The binder covered a patch of helices and loops on the methylated DNA-protein cysteine methyltransferase from Corynebacterium glutamicum. This surface mixed nonpolar side chains with charged groups and exposed backbone.

Target sequence: MLEAEVLPLDLSPLWNKVHTIVSSIPAGHWASYGDVAVAAGTNAQSIGNHLAEHPVLNAHRVLRTDGSISDGFRWLNAEETRSPKEVLESEGVEFTSSNRANPQQRLTPEELLAFFAAEN

Starting binder, a 77-residue minibinder: MSREERFFEAGKTVVKIIEEMLEKGKPLEQISYALNDLRRHLKGIKGLPEEKREELRRRYEELKRRYREEAERRARQ

The two are predicted to dock like this:
């Protein structure tokens, strides 16, 4: 039986940067789709569409601007059985009774770029 | 709590997560993922006092050693 061939997605420089920015978000923190968009040089809708269709490490750390988890979020390439809120809480992210992540734990685009630069 | 203190506390939380994964015998891939998370955290924090940065670095190096020892132990089983 031939081994199933898995070809890596050949992403543009933009999407490679987005993948690195998102994967570099440190545990205990989060960023909005808009924050990632500013850091990457694109728009929030494009970020949201991409993360909904492609597995990106740490994508659960990308939230809506008000700190709520996107209604369309799902685990794409993980065997995770906990909700994204449960995982974020285990990582130290605090949520209000209205299910909004603590804005004190939100990264700015400048901070996102600092973690991105530290990765490479 | 200051911004840099919040980052430091988050780094300590990642250390605790990795310690628990090692103690619970979690898959090596999950532990490696968390170690990489800690490394990114450690390298990306700005403005952290040197003594706190050294503390996180020492914990990171110790956890890497424990990870390697655990990987070797499982390979012998």
């Amino acid at each position: 039986m031939l081994e199933a061939e898995v070809l890596p997605l050949d992403l543009s420089p933009l999407w490679n940067k987005v993948h690195t920015i998102v994967s570099s978000i440190p545990a205990g923190h989060w960023a909005s789709y808009g924050d990632v968009a500013v850091a990457a040089g694109t728009n929030a809708q494009s970020i949201g569409n991409h993360l909904a269709e492609h597995p990106v490490l740490n994508a659960h750390r990308v939230l809506r601007t008000d700190g709520s988890i996107s209604d369309g979020f799902r685990w794409l390439n993980a065997e995770e059985t906990r909700s994204p809120k449960e995982v974020l809480e285990s990582e130290g992210v605090e949520f209000t009774s209205s299910n909004r992540a603590n804005p004190q734990q939100r990264l700015t685009p400048e901070e996102l770029l600092a973690f991105f630069a530290a990765e490479n | 709590m200051s911004r840099e203190e919040r980052f430091f506390e988050a780094g300590k939380t990642v250390v605790k997560i990795i310690e628990e994964m090692l103690e619970k015998g979690k898959p090596l891939e999950q532990i490696s993922y968390a170690l990489n998370d800690l490394r990114r955290h450690l390298k990306g924090i700005k403005g952290l006092p040197e003594e706190k940065r050294e503390e996180l670095r020492r914990r990171y190096e110790e956890l890497k050693r424990r990870y390697r020892e655990e990987a070797e132990r499982r390979a012998r089983q």

The binder's first helix lay across the target's H29 and the stretch from Q104 to F115, while its second ran past S24, P26, A27 and L57. All structures and outcomes here were computed, and none was measured in an assay. Each variant carried one mutation in the binder and was compared with the parent sequence, the best design up to that point.

## Variant 1: R40->I

The R40->I variant was predicted to be a much stronger binder than the parent sequence. Arginine, in the second helix, had hydrogen-bonded to the target's S23 backbone and touched S23, S24 and E119. Isoleucine gave up S23 and added the target's P26 and F115, nonpolar rings that probably suited it better.

Elsewhere, the binder's D37 settled against the target's P26 and A27, and its K43 against A118, while its R6 lost touch with Q105. The mutation was carried forward.

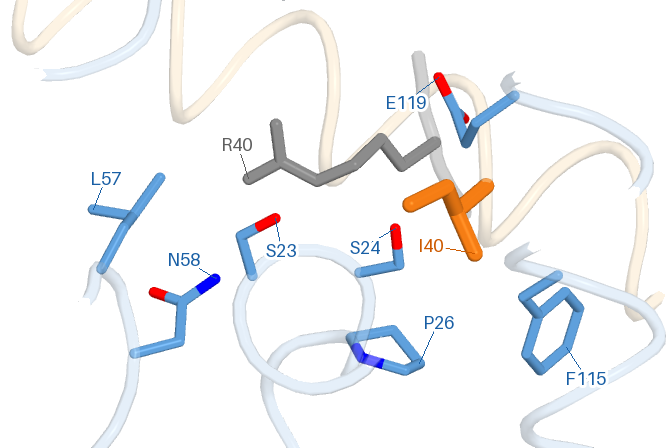
R40->I near the target's S24, P26, F115 and E119, with the old side chain gray, the new one orange and target residues blue. The close-ups each come from a single predicted structure, whose polar contacts are dashed; the text counts only contacts that most of the models share.

## Variant 2: R6->W

Introducing R6->W sharply decreased predicted affinity. Arginine, in the first helix, had rested against the target's Q104 and hydrogen-bonded to it. Tryptophan lay against the target's E94 and Q105 instead, and the binder shifted. The rigid ring apparently could not replace a long, flexible hydrogen-bond donor.

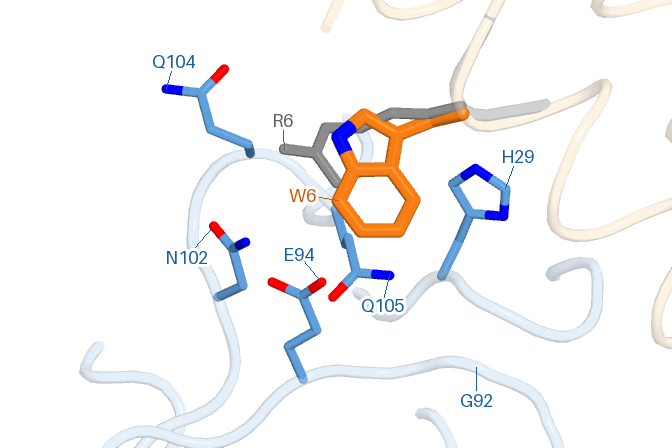
R6->W beside the target's E94, Q104 and Q105.

## Variant 3: F7->L

For the F7->L variant, predicted affinity fell steeply. Phenylalanine had nestled from the first helix among the target's P26, H29 and F115. With leucine, the binder could not be placed reliably, suggesting that this cluster of rings needed a larger, flatter partner.

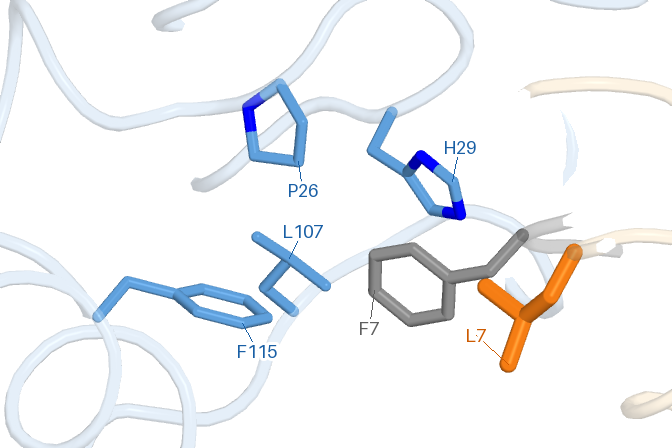
F7->L overlaid on the parent's pose, with the target's P26, H29 and F115.

## Variant 4: R3->W

The outcome of R3->W was a large predicted loss of binding. Near the start of the first helix, arginine had formed a salt bridge with the target's E111 and a hydrogen bond to its R106 backbone. Tryptophan yielded no dependable complex, plausibly because it lacked the charge to pair with glutamate.

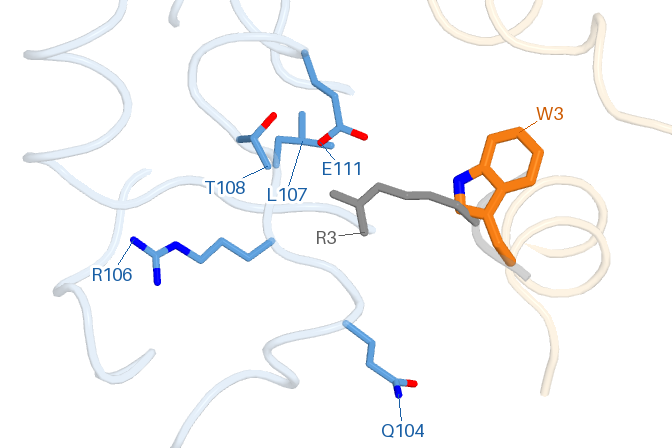
R3->W overlaid on the parent's pose, near the target's R106 and E111.

## Variant 5: D37->L

The D37->L variant was modelled as a far weaker binder than the parent sequence. This second-helix aspartate had sat against the target's P26 and A27, hydrogen-bonding to the A27 backbone and forming a salt bridge with R61. Leucine's side chain could make neither polar interaction, which may explain why the binder's position became uncertain.

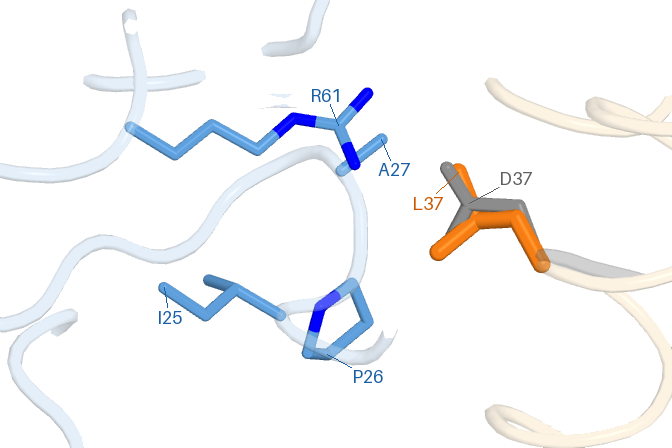
D37->L overlaid on the parent's pose, beside the target's P26, A27 and R61.

## Variant 6: H41->V

Introducing H41->V greatly reduced computed affinity. One turn beyond the binder's D37, histidine had covered the target's P26 and A27 and hydrogen-bonded to the A27 backbone. Valine only grazed P26, and the binder moved. Both reach and polarity seemed to matter.

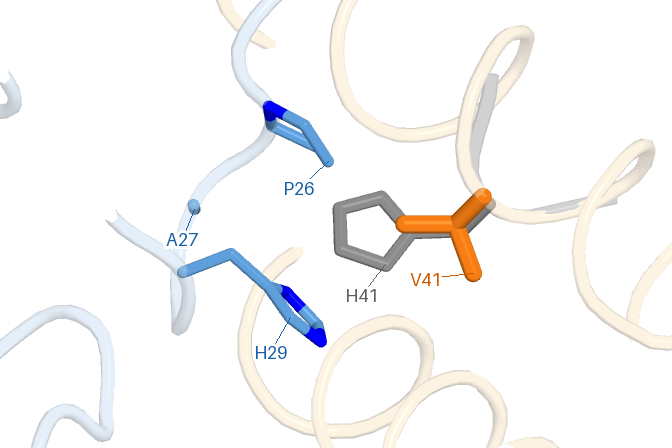
H41->V next to the target's P26, A27 and H29.

## Variant 7: A10->D

For A10->D, expected affinity dropped far below that of the parent sequence. The first-helix alanine had only brushed the target's A27, G28 and H29, yet aspartate left no credible binding arrangement. There may have been too little room beside this loop, particularly for a charged group.

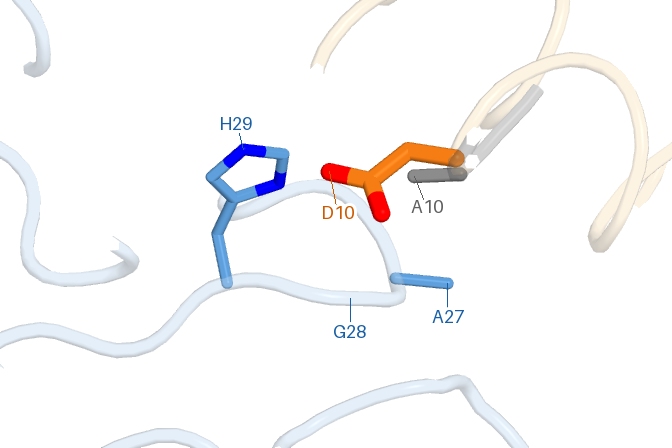
A10->D overlaid on the parent's pose, facing the target's A27, G28 and H29.

## Variant 8: R6->N

R6->N resulted in a large loss of predicted binding, with no trustworthy placement of the binder. Asparagine could donate hydrogen bonds, but was probably too short to reproduce arginine's contact with the target's Q104. Like tryptophan, it also removed the positive charge.

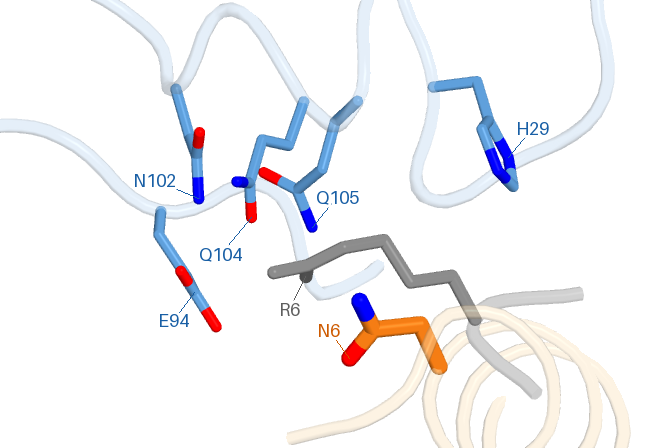
R6->N overlaid on the parent's pose, near the target's E94 and Q104.

## Variant 9: T13->I

The T13->I variant was predicted to bind more strongly than the parent sequence. Both side chains leaned from the first helix against the target's E91, and isoleucine may have covered the glutamate's hydrocarbon portion better. The binder's R6 also gained a salt bridge with the target's E94, so the benefit could have been indirect. This mutation joined R40->I in the parent sequence.

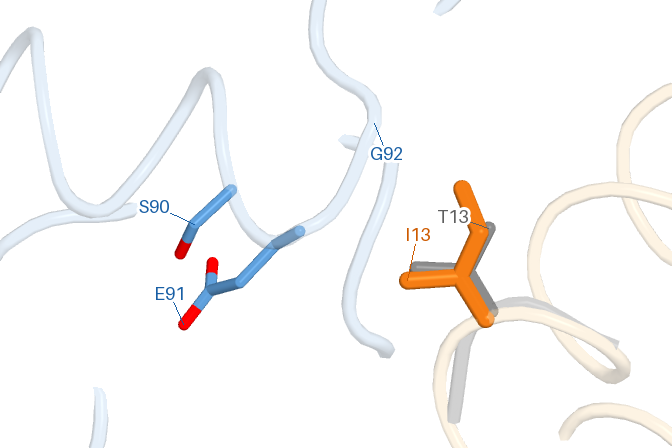
T13->I alongside the target's S90, E91 and G92.

## Variant 10: R6->W

Introducing R6->W into the updated parent sequence lowered predicted affinity drastically. Arginine now paired with the target's E94 as well as hydrogen-bonding to Q104. Tryptophan gave no reliable complex this time, consistent with a need for a long, positive side chain.

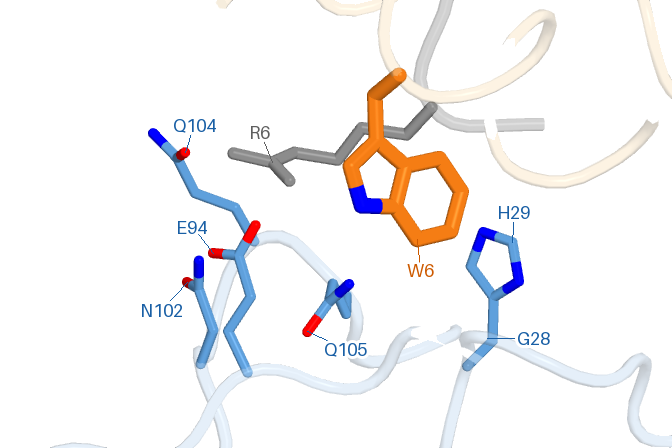
R6->W overlaid on the updated parent's pose, with the target's E94 and Q104.

## Variant 11: F7->L

For F7->L in this background, computed affinity again fell heavily, and the binding mode was unresolved. Phenylalanine had still been lodged among the target's P26, H29 and F115, and isoleucine at binder position 13 evidently did not make up for removing its ring.

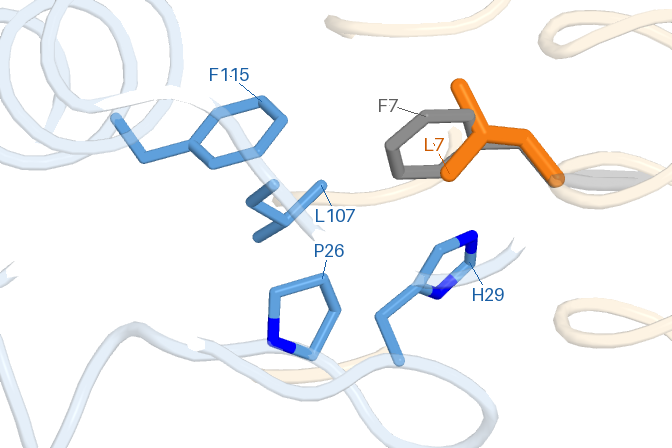
F7->L overlaid on the updated parent's pose, among the target's P26, H29 and F115.

## Variant 12: I17->R

The outcome of I17->R was a severe loss of modelled binding, leaving the binder without a well-defined position. Isoleucine, farther along the first helix, had made only glancing contact with the target's S90. That contact did not explain the result, although arginine might have disturbed the binder's own packing.

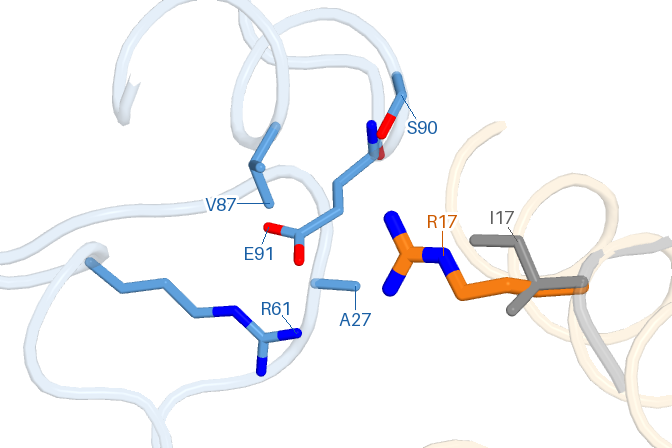
I17->R overlaid on the parent's pose, near the target's R61, S90 and E91.

## Variant 13: D37->S

The D37->S variant was expected to bind far more weakly than the parent sequence, and could not be docked with confidence. Serine was polar, but shorter than aspartate and uncharged. Taken with the leucine result, this suggested that the target's R61 and A27 backbone called for a carboxylate.

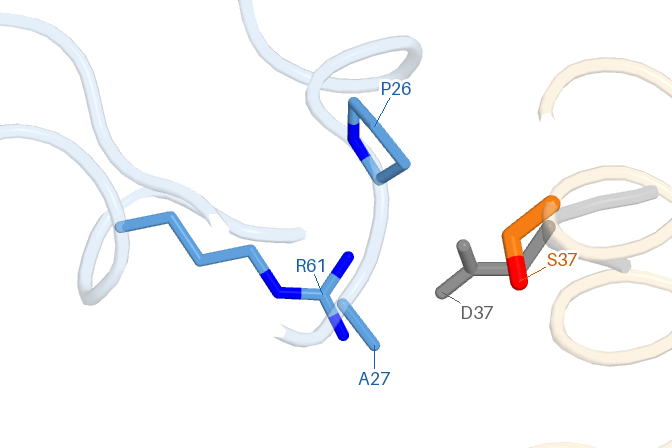
D37->S overlaid on the parent's pose, beside the target's P26, A27 and R61.

## Variant 14: F7->T

Introducing F7->T cut predicted affinity sharply and left the complex uncertain. Small, polar threonine presumably could not fill the space among the target's P26, H29 and F115. As with leucine, losing the aromatic surface was the likely cost.

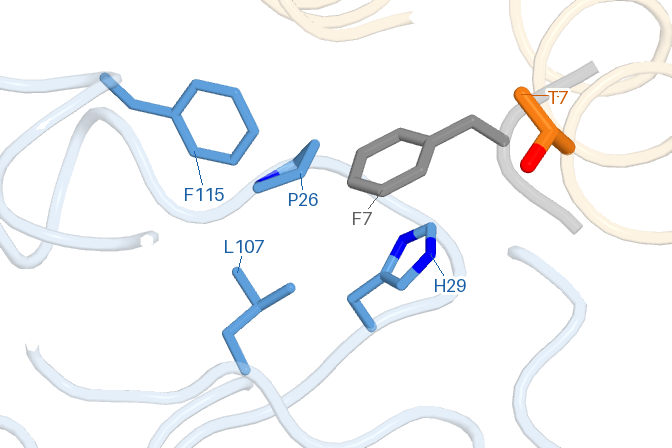
F7->T overlaid on the parent's pose, with the target's P26, H29 and F115.

## Variant 15: A10->M

For the A10->M variant, modelled affinity fell a long way, and no convincing pose emerged. Alanine had just skimmed the target's A27, G28 and H29. Since neutral methionine fared poorly like charged aspartate, crowding was the simplest shared explanation.

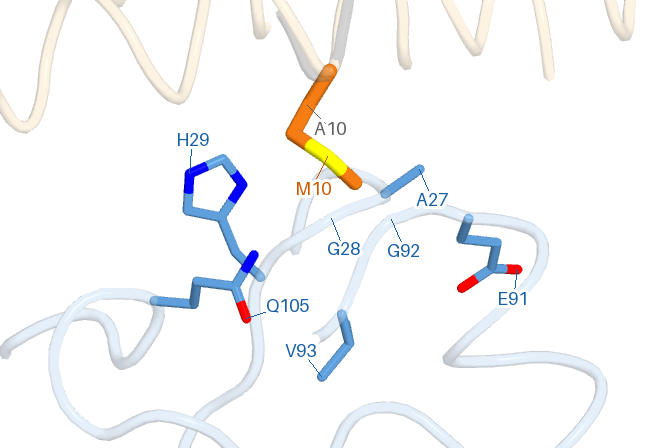
A10->M overlaid on the parent's pose, facing the target's A27, G28 and H29.

## Variant 16: Y33->L

Y33->L brought a large predicted loss of binding. Leucine kept this second-helix position in contact with the target's L57, and the binder's I40 picked up a contact with the target's E119. However, the binder's D37 lost its packing against the target's P26 and A27 and its hydrogen bond to the A27 backbone. The tyrosine ring may have helped seat the helix for those interactions.

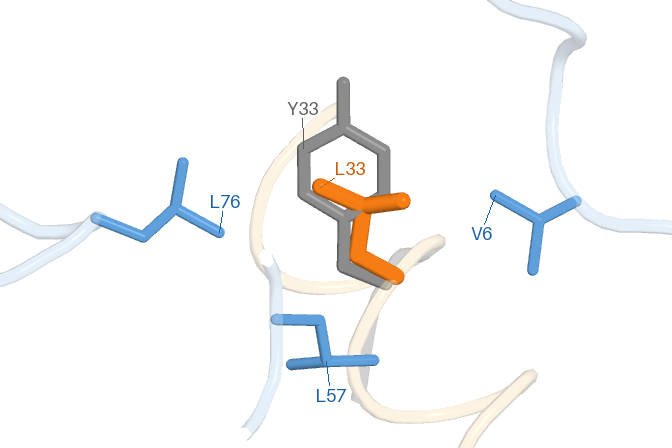
Y33->L near the target's V6, L57 and L76, with the parent binder overlaid on the variant's pose.

## Variant 17: Y33->F

The Y33->F variant was predicted to bind about as well as the parent sequence. Phenylalanine lay against the target's L57 as tyrosine had, implying that the ring mattered and the hydroxyl was dispensable. The parent sequence kept tyrosine.

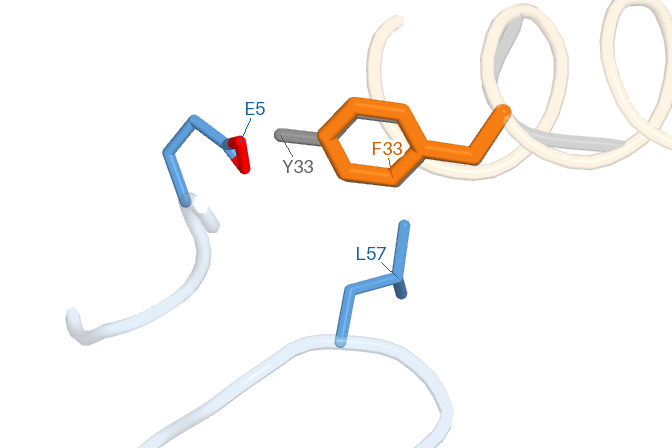
Y33->F beside the target's E5 and L57.

## Variant 18: R3->I

Introducing R3->I greatly decreased expected affinity, and the binder had no dependable placement. Arginine had hydrogen-bonded to the target's Q104 and R106 backbone and paired with E111. Isoleucine's side chain could do none of this, which, together with the tryptophan result, pointed to a need for a positively charged donor.

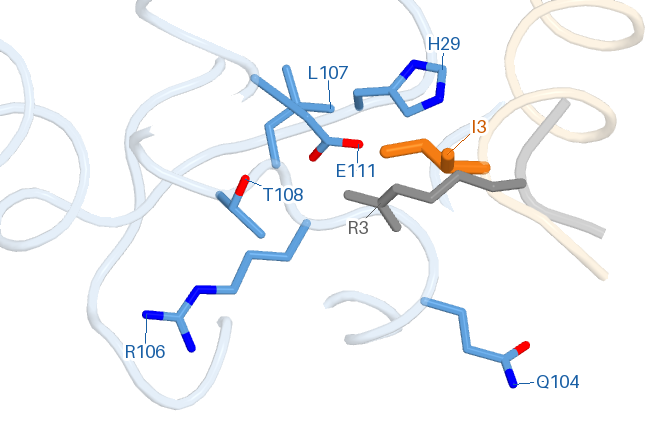
R3->I overlaid on the parent's pose, near the target's Q104, R106 and E111.

## The final design and its interface

The best design was R40->I/T13->I. It was predicted to bind far better than the starting binder, with a confidently modelled interface.

Final sequence: MSREERFFEAGKIVVKIIEEMLEKGKPLEQISYALNDLRIHLKGIKGLPEEKREELRRRYEELKRRYREEAERRARQ

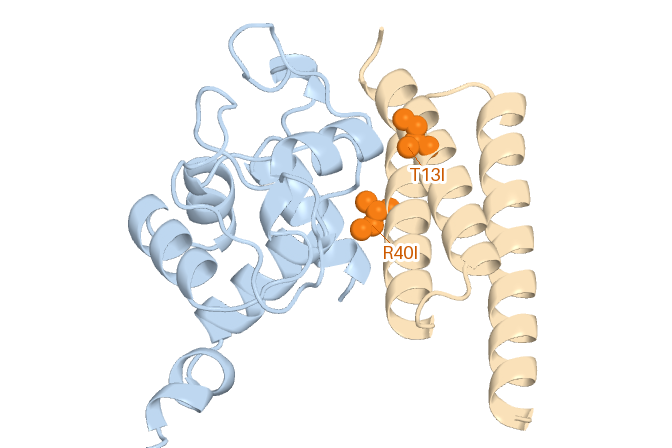
The final complex, with the target pale blue, the binder pale orange and the side chains changed by R40->I/T13->I as orange spheres.

The predictions favored nonpolar binder side chains around the target's rings: phenylalanine at position 7 against P26, H29 and F115, and isoleucine at 40 against S24, P26 and F115. They also favored isoleucine at binder position 13 beside the target's E91, and either tyrosine or phenylalanine at 33 against L57.

Among the binder's polar residues, they favored R3 for the target's E111 and nearby backbone, R6 for E94 and Q104, D37 for R61 and the A27 backbone, and H41 for P26 and A27. The binder's N36 and R39 also engaged the target's E119, and its K43 touched A118, but these positions went untested.

The changes to avoid, by these predictions, were removing the charge at binder positions 3, 6 or 37, replacing the rings at 7, 33 or 41 with smaller nonaromatic side chains, enlarging the alanine at 10, and placing arginine at 17.